The target is a helix-turn-helix domain protein from Planctomycetota.

Target sequence: MALQNNSNSNEKTWPARPKNFPDLMTPTEAAMFLRLDQTGHTPKSAKRTLNYWRDNGFLNATKYARRVWFLKQELEKFLHKKTES

Starting antibody Fv, with heavy and light chains each numbered sequentially: VH: EVQLQESGPSLVKPSQTLSLTCSVTGDSVTRGYWSWIRKFPGNKLEYMGYINPSGSTSYHPSLKSRISITRDTSKNQYYLQLNSVTTEDTATYYCARTGYDYWGQGTSVTVSS VL: DIVLTQSPATLSVTPGDSVSLSCRASQSVSYYLHWYQQKSHESPRLLIKYADERASGIPSRFSGSGSGTDFTLSINSVETEDFGMYFCQQSGSDPYTFGGGTKLEIK

The two are predicted to dock like this:
């Protein structure tokens, strides 16, 4: 089955949260890894938030196989920067 | 407010290197994606390439052997170098920040003997 | 490279008309499709980012829609300042590419 974008981030409801997040995440998985699904975001508003962070250089994405992904390592680095020391 | 300003020569001879500078104020060149874009006669736009926050670049394949985008974080500038120009490189060159609506005013470059 | 095909090449309208401009991508770009306006002797102006998000300061008469390969810029009730060139641009795959443009002109 070819990869499909028919369950895109513009839907009003979140898909099921993964029990284990993969090292290479889709934008929707990355949003859930960061718990945007649990902080009042819709999938659409979470998409806008990820785009804002990318555009401002706070969060790096990975472009691979003609798609946009997020590495778990990059999401963890992002969260560490948000942690008070 | 973020401002971008291109500078460089308006006339370059064929086979020479075109070098342009984008001076940035109001934001750091280490944040976001900083691009070079050109408009040919006939209103065709080409996204030449960008430099990302980590310093990595991406270039249009048609330019890959001739283009270099670099930055100087101490001067808050980034640069375009286009080698071996021909008359087909005559265009208005813009620097721009992707994701926000910040563009330089554009600089017209003519490649002519 | 992802080729973006814009249609029509030229669209002649009277102020007050509503119009739709098309951008079709040769491969999916998901929602990573942006729209710019460029008037004569001016720098491009970002109108819509990420398919449907209006950029800051853009009037509500501009709207975007679509995902994957088919995208539309809509202008409801064209005003005289809206005439000029419109370009789509994708950031879903390297290299980033522009469409060939649509010229919006007064009938």
């Amino acid at each position: 089955m070819a990869l499909q974008n028919n369950s895109n981030s513009n839907e009003k409801t979140w898909p099921a949260r993964p029990k284990n997040f993969p090292d290479l995440m889709t934008p929707t998985e990355a949003a859930m890894f960061l718990r945007l699904d649990q902080t009042g975001h819709t999938p659409k508003s979470a998409k806008r938030t990820l785009n804002y962070w990318r555009d401002n250089g706070f969060l790096n994405a990975t472009k691979y196989a003609r798609r946009v992904w997020f590495l778990k390592q990059e999401l963890e680095k992002f969260l560490h920067k948000k942690t008070e020391s | 407010e973020v401002q971008l300003q291109e500078s460089g020569p308006s006339l370059v001879k064929p086979s020479q290197t075109l070098s342009l500078t984008c001076s940035v104020t109001g934001d750091s060149v280490t944040r976001g994606y900083w691009s070079w874009i050109r408009k040919f006669p006939g209103n065709k736009l080409e996204y030449m390439g960008y430099i990302n926050p980590s310093g990595s670049t991406s270039y249009h394949p048609s330019l890959k052997s001739r283009i270099s985008i670099t930055r100087d974080t101490s001067k808050n500038q980034y640069y375009l170098q286009l080698n071996s120009v021909t008359t087909e490189d005559t265009a208005t060159y813009y620097c721009a920040r992707t994701g926000y609506d910040y563009w330089g005013q554009g600089t017209s470059v003519t490649v002519s003997s | 490279d992802i080729v973006l095909t814009q249609s029509p090449a030229t669209l002649s309208v009277t102020p007050g008309d509503s119009v739709s401009l098309s951008c079709r991508a040769s491969q999916s770009v998901s929602y990573y499709l942006h729209w710019y306006q460029q008037k004569s002797h001016e720098s491009p102006r970002l109108l819509i980012k990420y398919a449907d998000e209006r950029a800051s300061g853009i009037p509500s008469r501009f709207s975007g829609s679509g995902s994957g390969t088919d995208f539309t810029l809509s202008i409801n009730s064209v005003e005289t300042e809206d005439f000029g060139m419109y370009f789509c641009q994708q950031s879903g795959s390297d290299p980033y590419t522009f469409g060939g443009g649509t010229k919006l002109e007064i009938k």

All structures and effects on binding described here come from computational prediction, and none has been measured in a lab.

## Step 1: Light 27 and 93

The first replacements are light Gln27→Trp in CDR-L1 and light Ser93→Asp in CDR-L3. Gln27 lies against target Arg66 and hydrogen-bonds to it, while Ser93 only grazes that same loop residue.

Predicted affinity is higher than for the starting design, so this variant becomes the reference, the design that new replacements are built on and compared with. Trp27 gives up the hydrogen bond but still rests against Arg66, and Asp93 forms a salt bridge with it. Arginine suits both partners, since its flat, positive tip can lie on an aromatic ring or pair with a carboxylate. Either replacement could account for the gain.

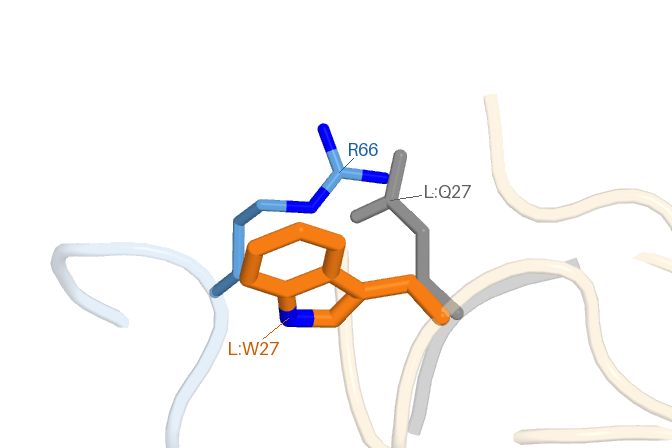
Light Gln27→Trp beside target Arg66, with the old side chain in gray, the new one in orange and target residues in blue. In every panel, a dashed line is a polar contact in that particular model; the discussion ignores those that don't recur across predictions.

## Step 2: Heavy 100 and light 53

Heavy Tyr100→Val is paired with light Glu53→Gln. In CDR-H3, Tyr100 covers target Asp55 and Asn56 and hydrogen-bonds to the latter. In CDR-L2, Glu53 makes a salt bridge with target Arg48.

Predicted affinity is about the same, and the reference stays. Val100 hardly reaches its neighbors, and Gln53 remains against Arg48 without the charge pairing. The lost interactions apparently contribute little, perhaps because water competes well for these polar groups.

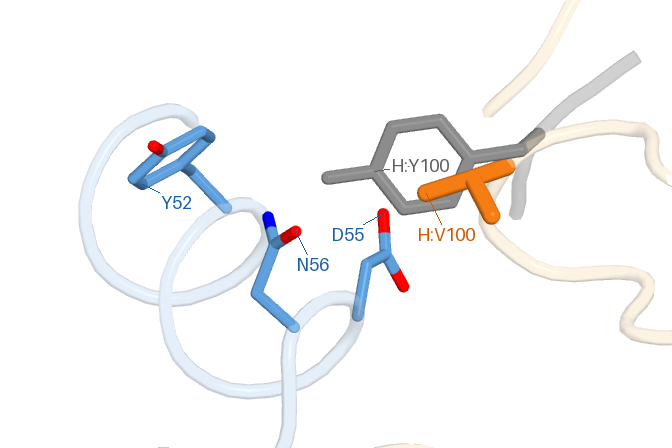
Heavy Tyr100→Val with target Tyr52, Asp55 and Asn56.

## Step 3: Light 32 and 92

Here the light chain receives Tyr32→Arg and Gly92→Asp. Tyr32, in CDR-L1, sits against target Val68. Gly92, in CDR-L3, brushes target Lys63, Arg66, Arg67 and Val68.

This variant is expected to be a much weaker binder and is dropped. It has no reliable modelled pose, so its contacts are unknown. Arginine may be a poor substitute for a ring beside a hydrophobic valine, and a side chain at 92 may crowd the target's strand.

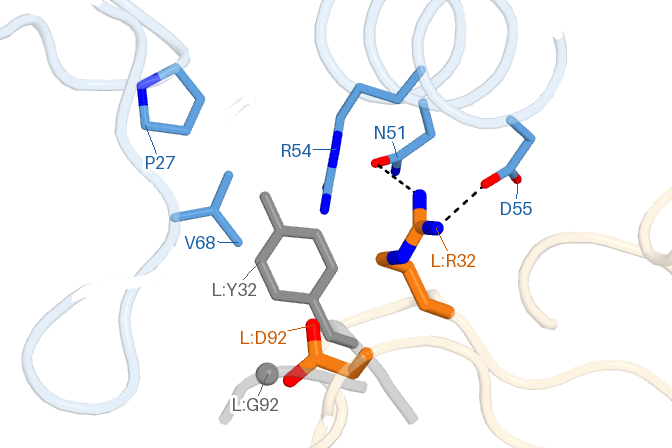
Light Tyr32→Arg and Gly92→Asp, with target Pro27, Asn51, Arg54, Asp55 and Val68.

## Step 4: Heavy 31 and light 94

The replacements are heavy Arg31→Tyr and light Asp94→Glu. Arg31, in CDR-H1, makes only glancing contact with target Asn56 and Phe58. Asp94, in CDR-L3, forms a salt bridge with target Lys63.

Predicted affinity is much lower, and neither is kept. Tyr31 is about as loosely engaged as the arginine was, while Glu94 keeps the salt bridge and also lies along the lysine. The contacts do not explain the drop.

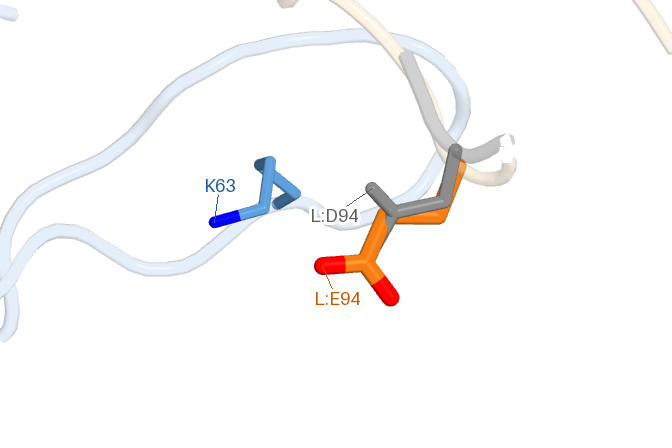
Light Asp94→Glu next to target Lys63.

## Step 5: Light 28 and 50

Light Ser28→Met comes with light Tyr50→Asp. Ser28 just skims target Arg66. Tyr50, in CDR-L2, lies across target Asn51 and Asp55 on a helix and hydrogen-bonds to Asp55.

The result is expected to be a far weaker binder than the reference, which is retained. The prediction does not settle on a trustworthy complex. One plausible cause is that Asp50 removes a broad ring and puts negative charge near target Asp55, though Met28 may contribute.

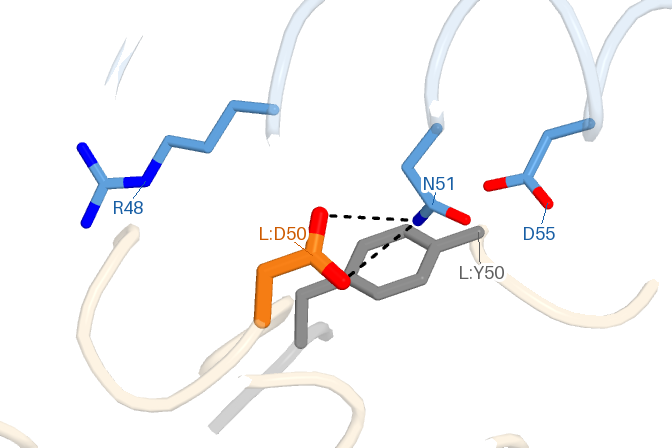
Light Tyr50→Asp with target Arg48, Asn51 and Asp55.

## Step 6: Light 52 and 92

This step combines light Asp52→Tyr with light Gly92→Glu. Asp52, in CDR-L2, is salt-bridged to target Lys44, and Gly92 has its faint contacts with target Lys63 and Arg66 through Val68.

Predicted affinity is far lower, so the pair is discarded. Again there is no dependable pose to inspect. Tyrosine cannot replace the charge pairing with Lys44, and glutamate needs room that glycine does not, so either could be responsible.

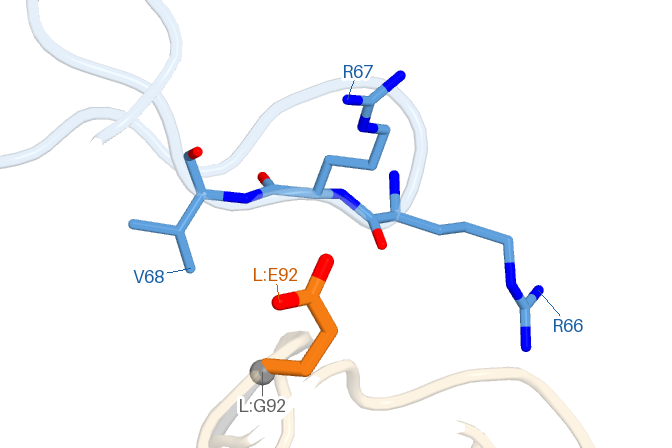
Light Gly92→Glu near target Arg66, Arg67 and Val68, with the variant laid onto the reference's pose.

## Step 7: Light 92 and 93

Light Gly92→Asp and light Asp93→Ser shift an acid one position along CDR-L3. In the reference, Gly92 is at the fringe of the target's Lys63 to Val68 stretch, and Asp93 pairs with target Arg66.

The variant is expected to be a weaker binder and is not adopted. Ser93 loses the salt bridge, and Asp92 forms none despite the basic residues nearby. Nearby positive charge seems to be of little use unless the acid can point at it. Every variant replacing Gly92 so far has fared worse, which suggests a need for glycine's small size or backbone freedom, although each carried another replacement.

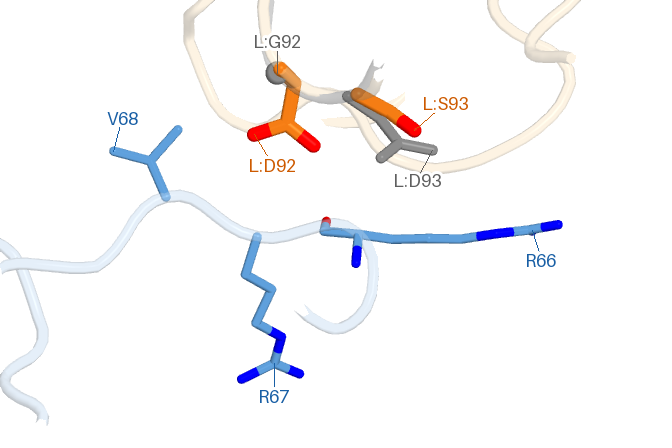
Light Gly92→Asp and Asp93→Ser, with target Arg66, Arg67 and Val68.

## Step 8: Light 31

The only replacement is light Tyr31→Asp, in CDR-L1. The tyrosine rests against Lys47 on a target helix.

Predicted affinity is higher, and Asp31 joins the reference. It stays in contact with Lys47 and adds a salt bridge. Because nothing else changes, the gain belongs to this replacement, most likely because a well-placed negative charge suits the lysine better than a neutral ring does.

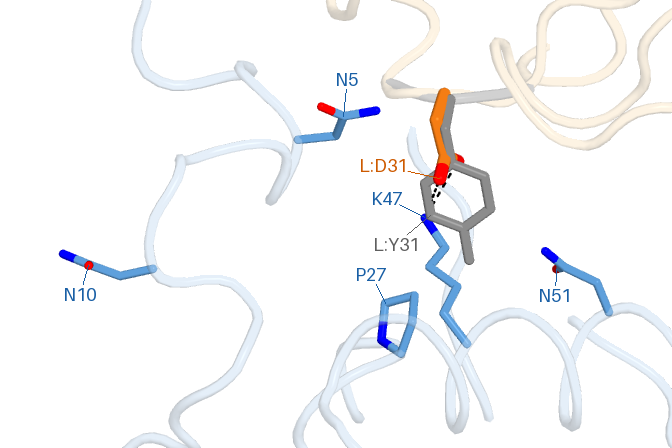
Light Tyr31→Asp with target Asn5, Asn10, Pro27, Lys47 and Asn51.

## Step 9: Light 50 and 94

Light Tyr50→Asp is now combined with light Asp94→Ser. Tyr50 spans target Asn51 and Asp55, hydrogen-bonding to the latter, and Asp94 lies against target Lys63 in a salt bridge.

A much weaker binder is expected, and the reference is unchanged. Asp50 hydrogen-bonds to Asn51 but no longer covers the helix, and Ser94 scarcely meets Lys63. A new salt bridge between light Lys49 and target Asp55 evidently does not compensate. Both variants containing Asp50 fare badly, which points toward keeping the ring, but the lost Lys63 pairing could matter as much here.

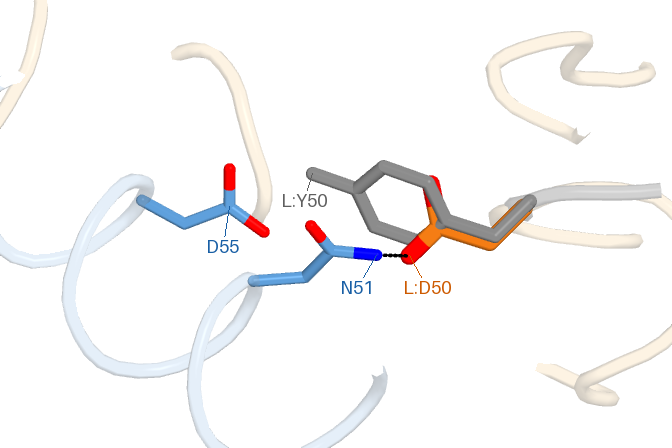
Light Tyr50→Asp beside target Asn51 and Asp55.

## Step 10: Heavy 34 and 98

The heavy chain receives Trp34→Arg in CDR-H1 and Thr98→Gln in CDR-H3. Neither original residue touches the target consistently.

This design is expected to be a stronger binder, and both replacements carry forward into the new reference. The new side chains make no lasting target contact either, and light Asp93 loses its salt bridge with target Arg66. Direct contacts therefore do not explain the gain. A shift in how the heavy loops sit is possible, but that is a guess.

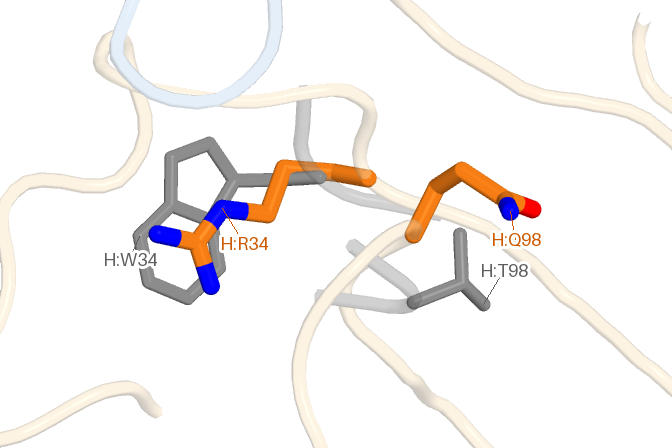
Heavy Thr98→Gln and Trp34→Arg, with no target residue close enough to be drawn.

## Step 11: Light 32 and 96

Light Tyr32→Gly and light Tyr96→Asn each remove a ring. Tyr32 now lies against both Lys47 and Val68 of the target, while Tyr96, in CDR-L3, hydrogen-bonds to target Lys63.

Predicted affinity is lower than the reference's, so both tyrosines stay. Gly32 has no sustained contact with the target. Asn96 preserves the hydrogen bond to Lys63, and the backbone of light Ser91 gains one, but heavy Tyr50 loses its own. The missing packing at 32 is a likely cost, though the rearrangement around the lysine may share the blame.

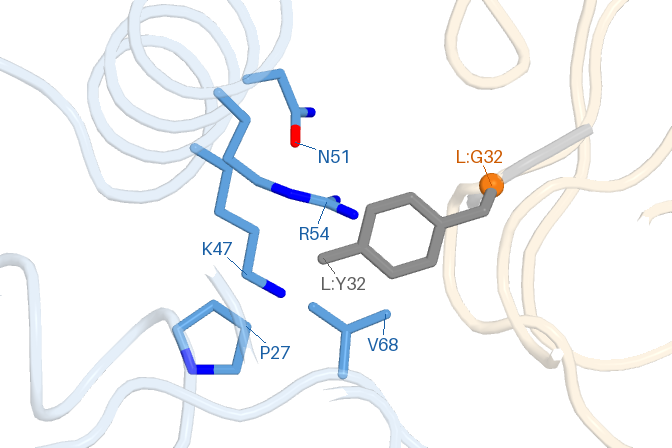
Light Tyr32→Gly with target Pro27, Lys47, Asn51, Arg54 and Val68.

## Step 12: Heavy 31 and light 32

Next come heavy Arg31→Phe and light Tyr32→Thr. In the current reference, Arg31 rests on target Asn56 and makes a backbone-to-backbone hydrogen bond with target Gly57. Tyr32 bridges target Lys47 and Val68.

Predicted affinity is much lower, and the variant is set aside. Phe31 only grazes Asn56 and lacks the backbone bond, while Thr32 seems too short to hold contact with the target. Both aromatic replacements of heavy Arg31 have come with large losses, though neither was tested alone.

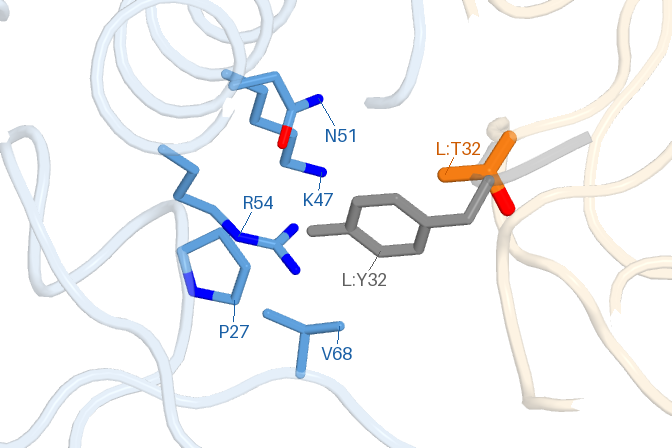
Light Tyr32→Thr with target Pro27, Lys47, Asn51, Arg54 and Val68.

## Step 13: Light 93

Light Asp93→Ser restores the starting residue, this time by itself. Asp93 lies against target Arg66, without a salt bridge since step 10.

The variant is expected to be about as strong a binder as the reference, which keeps Asp93. Serine makes similar contact with Arg66, so the charge appears dispensable here. That hints at Trp27 as the useful replacement in step 1 and Asp92 as the harmful one in step 7, but the salt bridge was still in play then, so neither conclusion is firm.

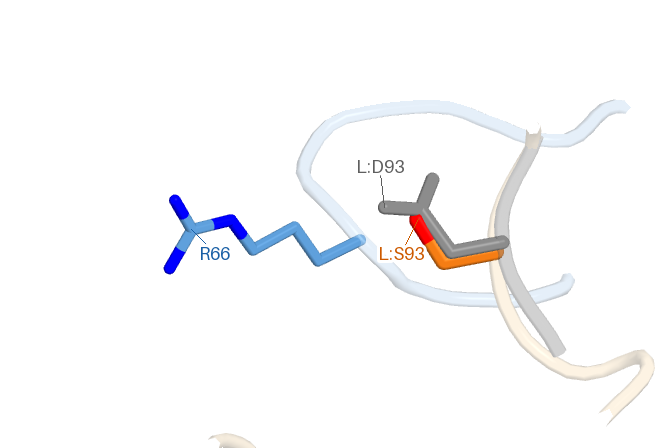
Light Asp93→Ser beside target Arg66.

## Step 14: Light 28 and 53

The replacements are light Ser28→Glu and light Glu53→Met. Ser28 is in slight contact with target Arg66, and Glu53 lies along target Arg48, forming a salt bridge.

Predicted affinity is essentially unchanged, and neither is carried forward. Glu28 engages Arg66 no more than serine does, while Met53 keeps the packing against Arg48 without the charge. Together with Gln53 in step 2, this suggests that position 53 tolerates neutral side chains of similar length.

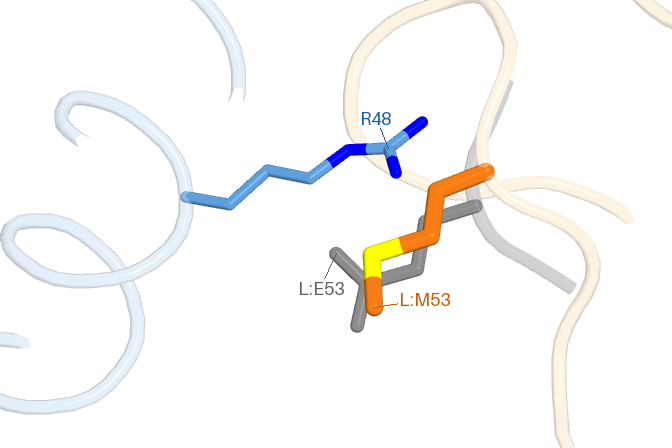
Light Glu53→Met next to target Arg48.

## Step 15: Heavy 50 and light 32

Heavy Tyr50→Arg is paired with light Tyr32→Trp. Heavy Tyr50, in CDR-H2, hydrogen-bonds to target Lys63, and light Tyr32 contacts target Lys47 and Val68.

The pair is expected to make a far weaker binder and is not kept. No credible pose emerges, so any explanation is tentative. Arg50 would bring positive charge toward a lysine, and tryptophan may be too bulky for the space tyrosine fills.

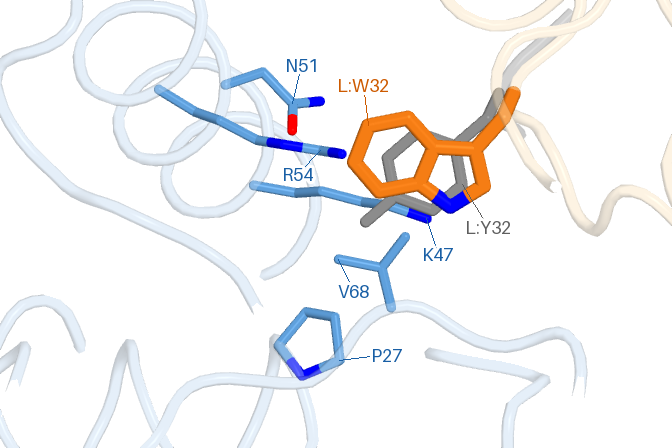
Light Tyr32→Trp with target Pro27, Lys47, Asn51, Arg54 and Val68.

## The resulting design

The best design is the reference from step 10, carrying light Gln27→Trp, Tyr31→Asp and Ser93→Asp, plus heavy Trp34→Arg and Thr98→Gln. Its predicted affinity is much higher than the starting design's, and its interface is modelled with confidence.

Final sequence: VH: EVQLQESGPSLVKPSQTLSLTCSVTGDSVTRGYRSWIRKFPGNKLEYMGYINPSGSTSYHPSLKSRISITRDTSKNQYYLQLNSVTTEDTATYYCARQGYDYWGQGTSVTVSS VL: DIVLTQSPATLSVTPGDSVSLSCRASWSVSDYLHWYQQKSHESPRLLIKYADERASGIPSRFSGSGSGTDFTLSINSVETEDFGMYFCQQSGDDPYTFGGGTKLEIK

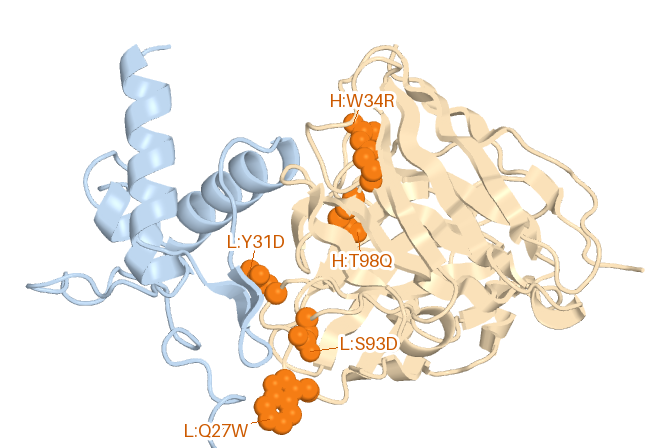
The whole final complex, with the target in pale blue, the binder in pale orange and side chains that differ from the start as orange spheres.

The predictions favor acids placed to meet this target's basic residues. The clearest case is light Asp31 against target Lys47. Light Asp52 pairs with target Lys44 and Arg48, and light Asp94 with target Lys63, which also hydrogen-bonds to heavy Tyr50 and light Tyr96.

They also favor rings for packing: light Tyr32 against target Lys47 and Val68, light Tyr50 over target Asn51 and Asp55, and probably light Trp27 against target Arg66. On the heavy side, Arg31 beside target Asn56 and Gly57 looks worth keeping, as does the Arg34 and Gln98 pair. Light 53 and 93 and heavy 100 appear more forgiving.

The predictions argue against an acid at light 50 or in place of light Gly92, an aromatic at heavy 31, positive charge facing target Lys63, and smaller, larger or charged substitutes for light Tyr32. These cautions all rest on paired replacements, so they are less certain than the preference for aspartate at light 31.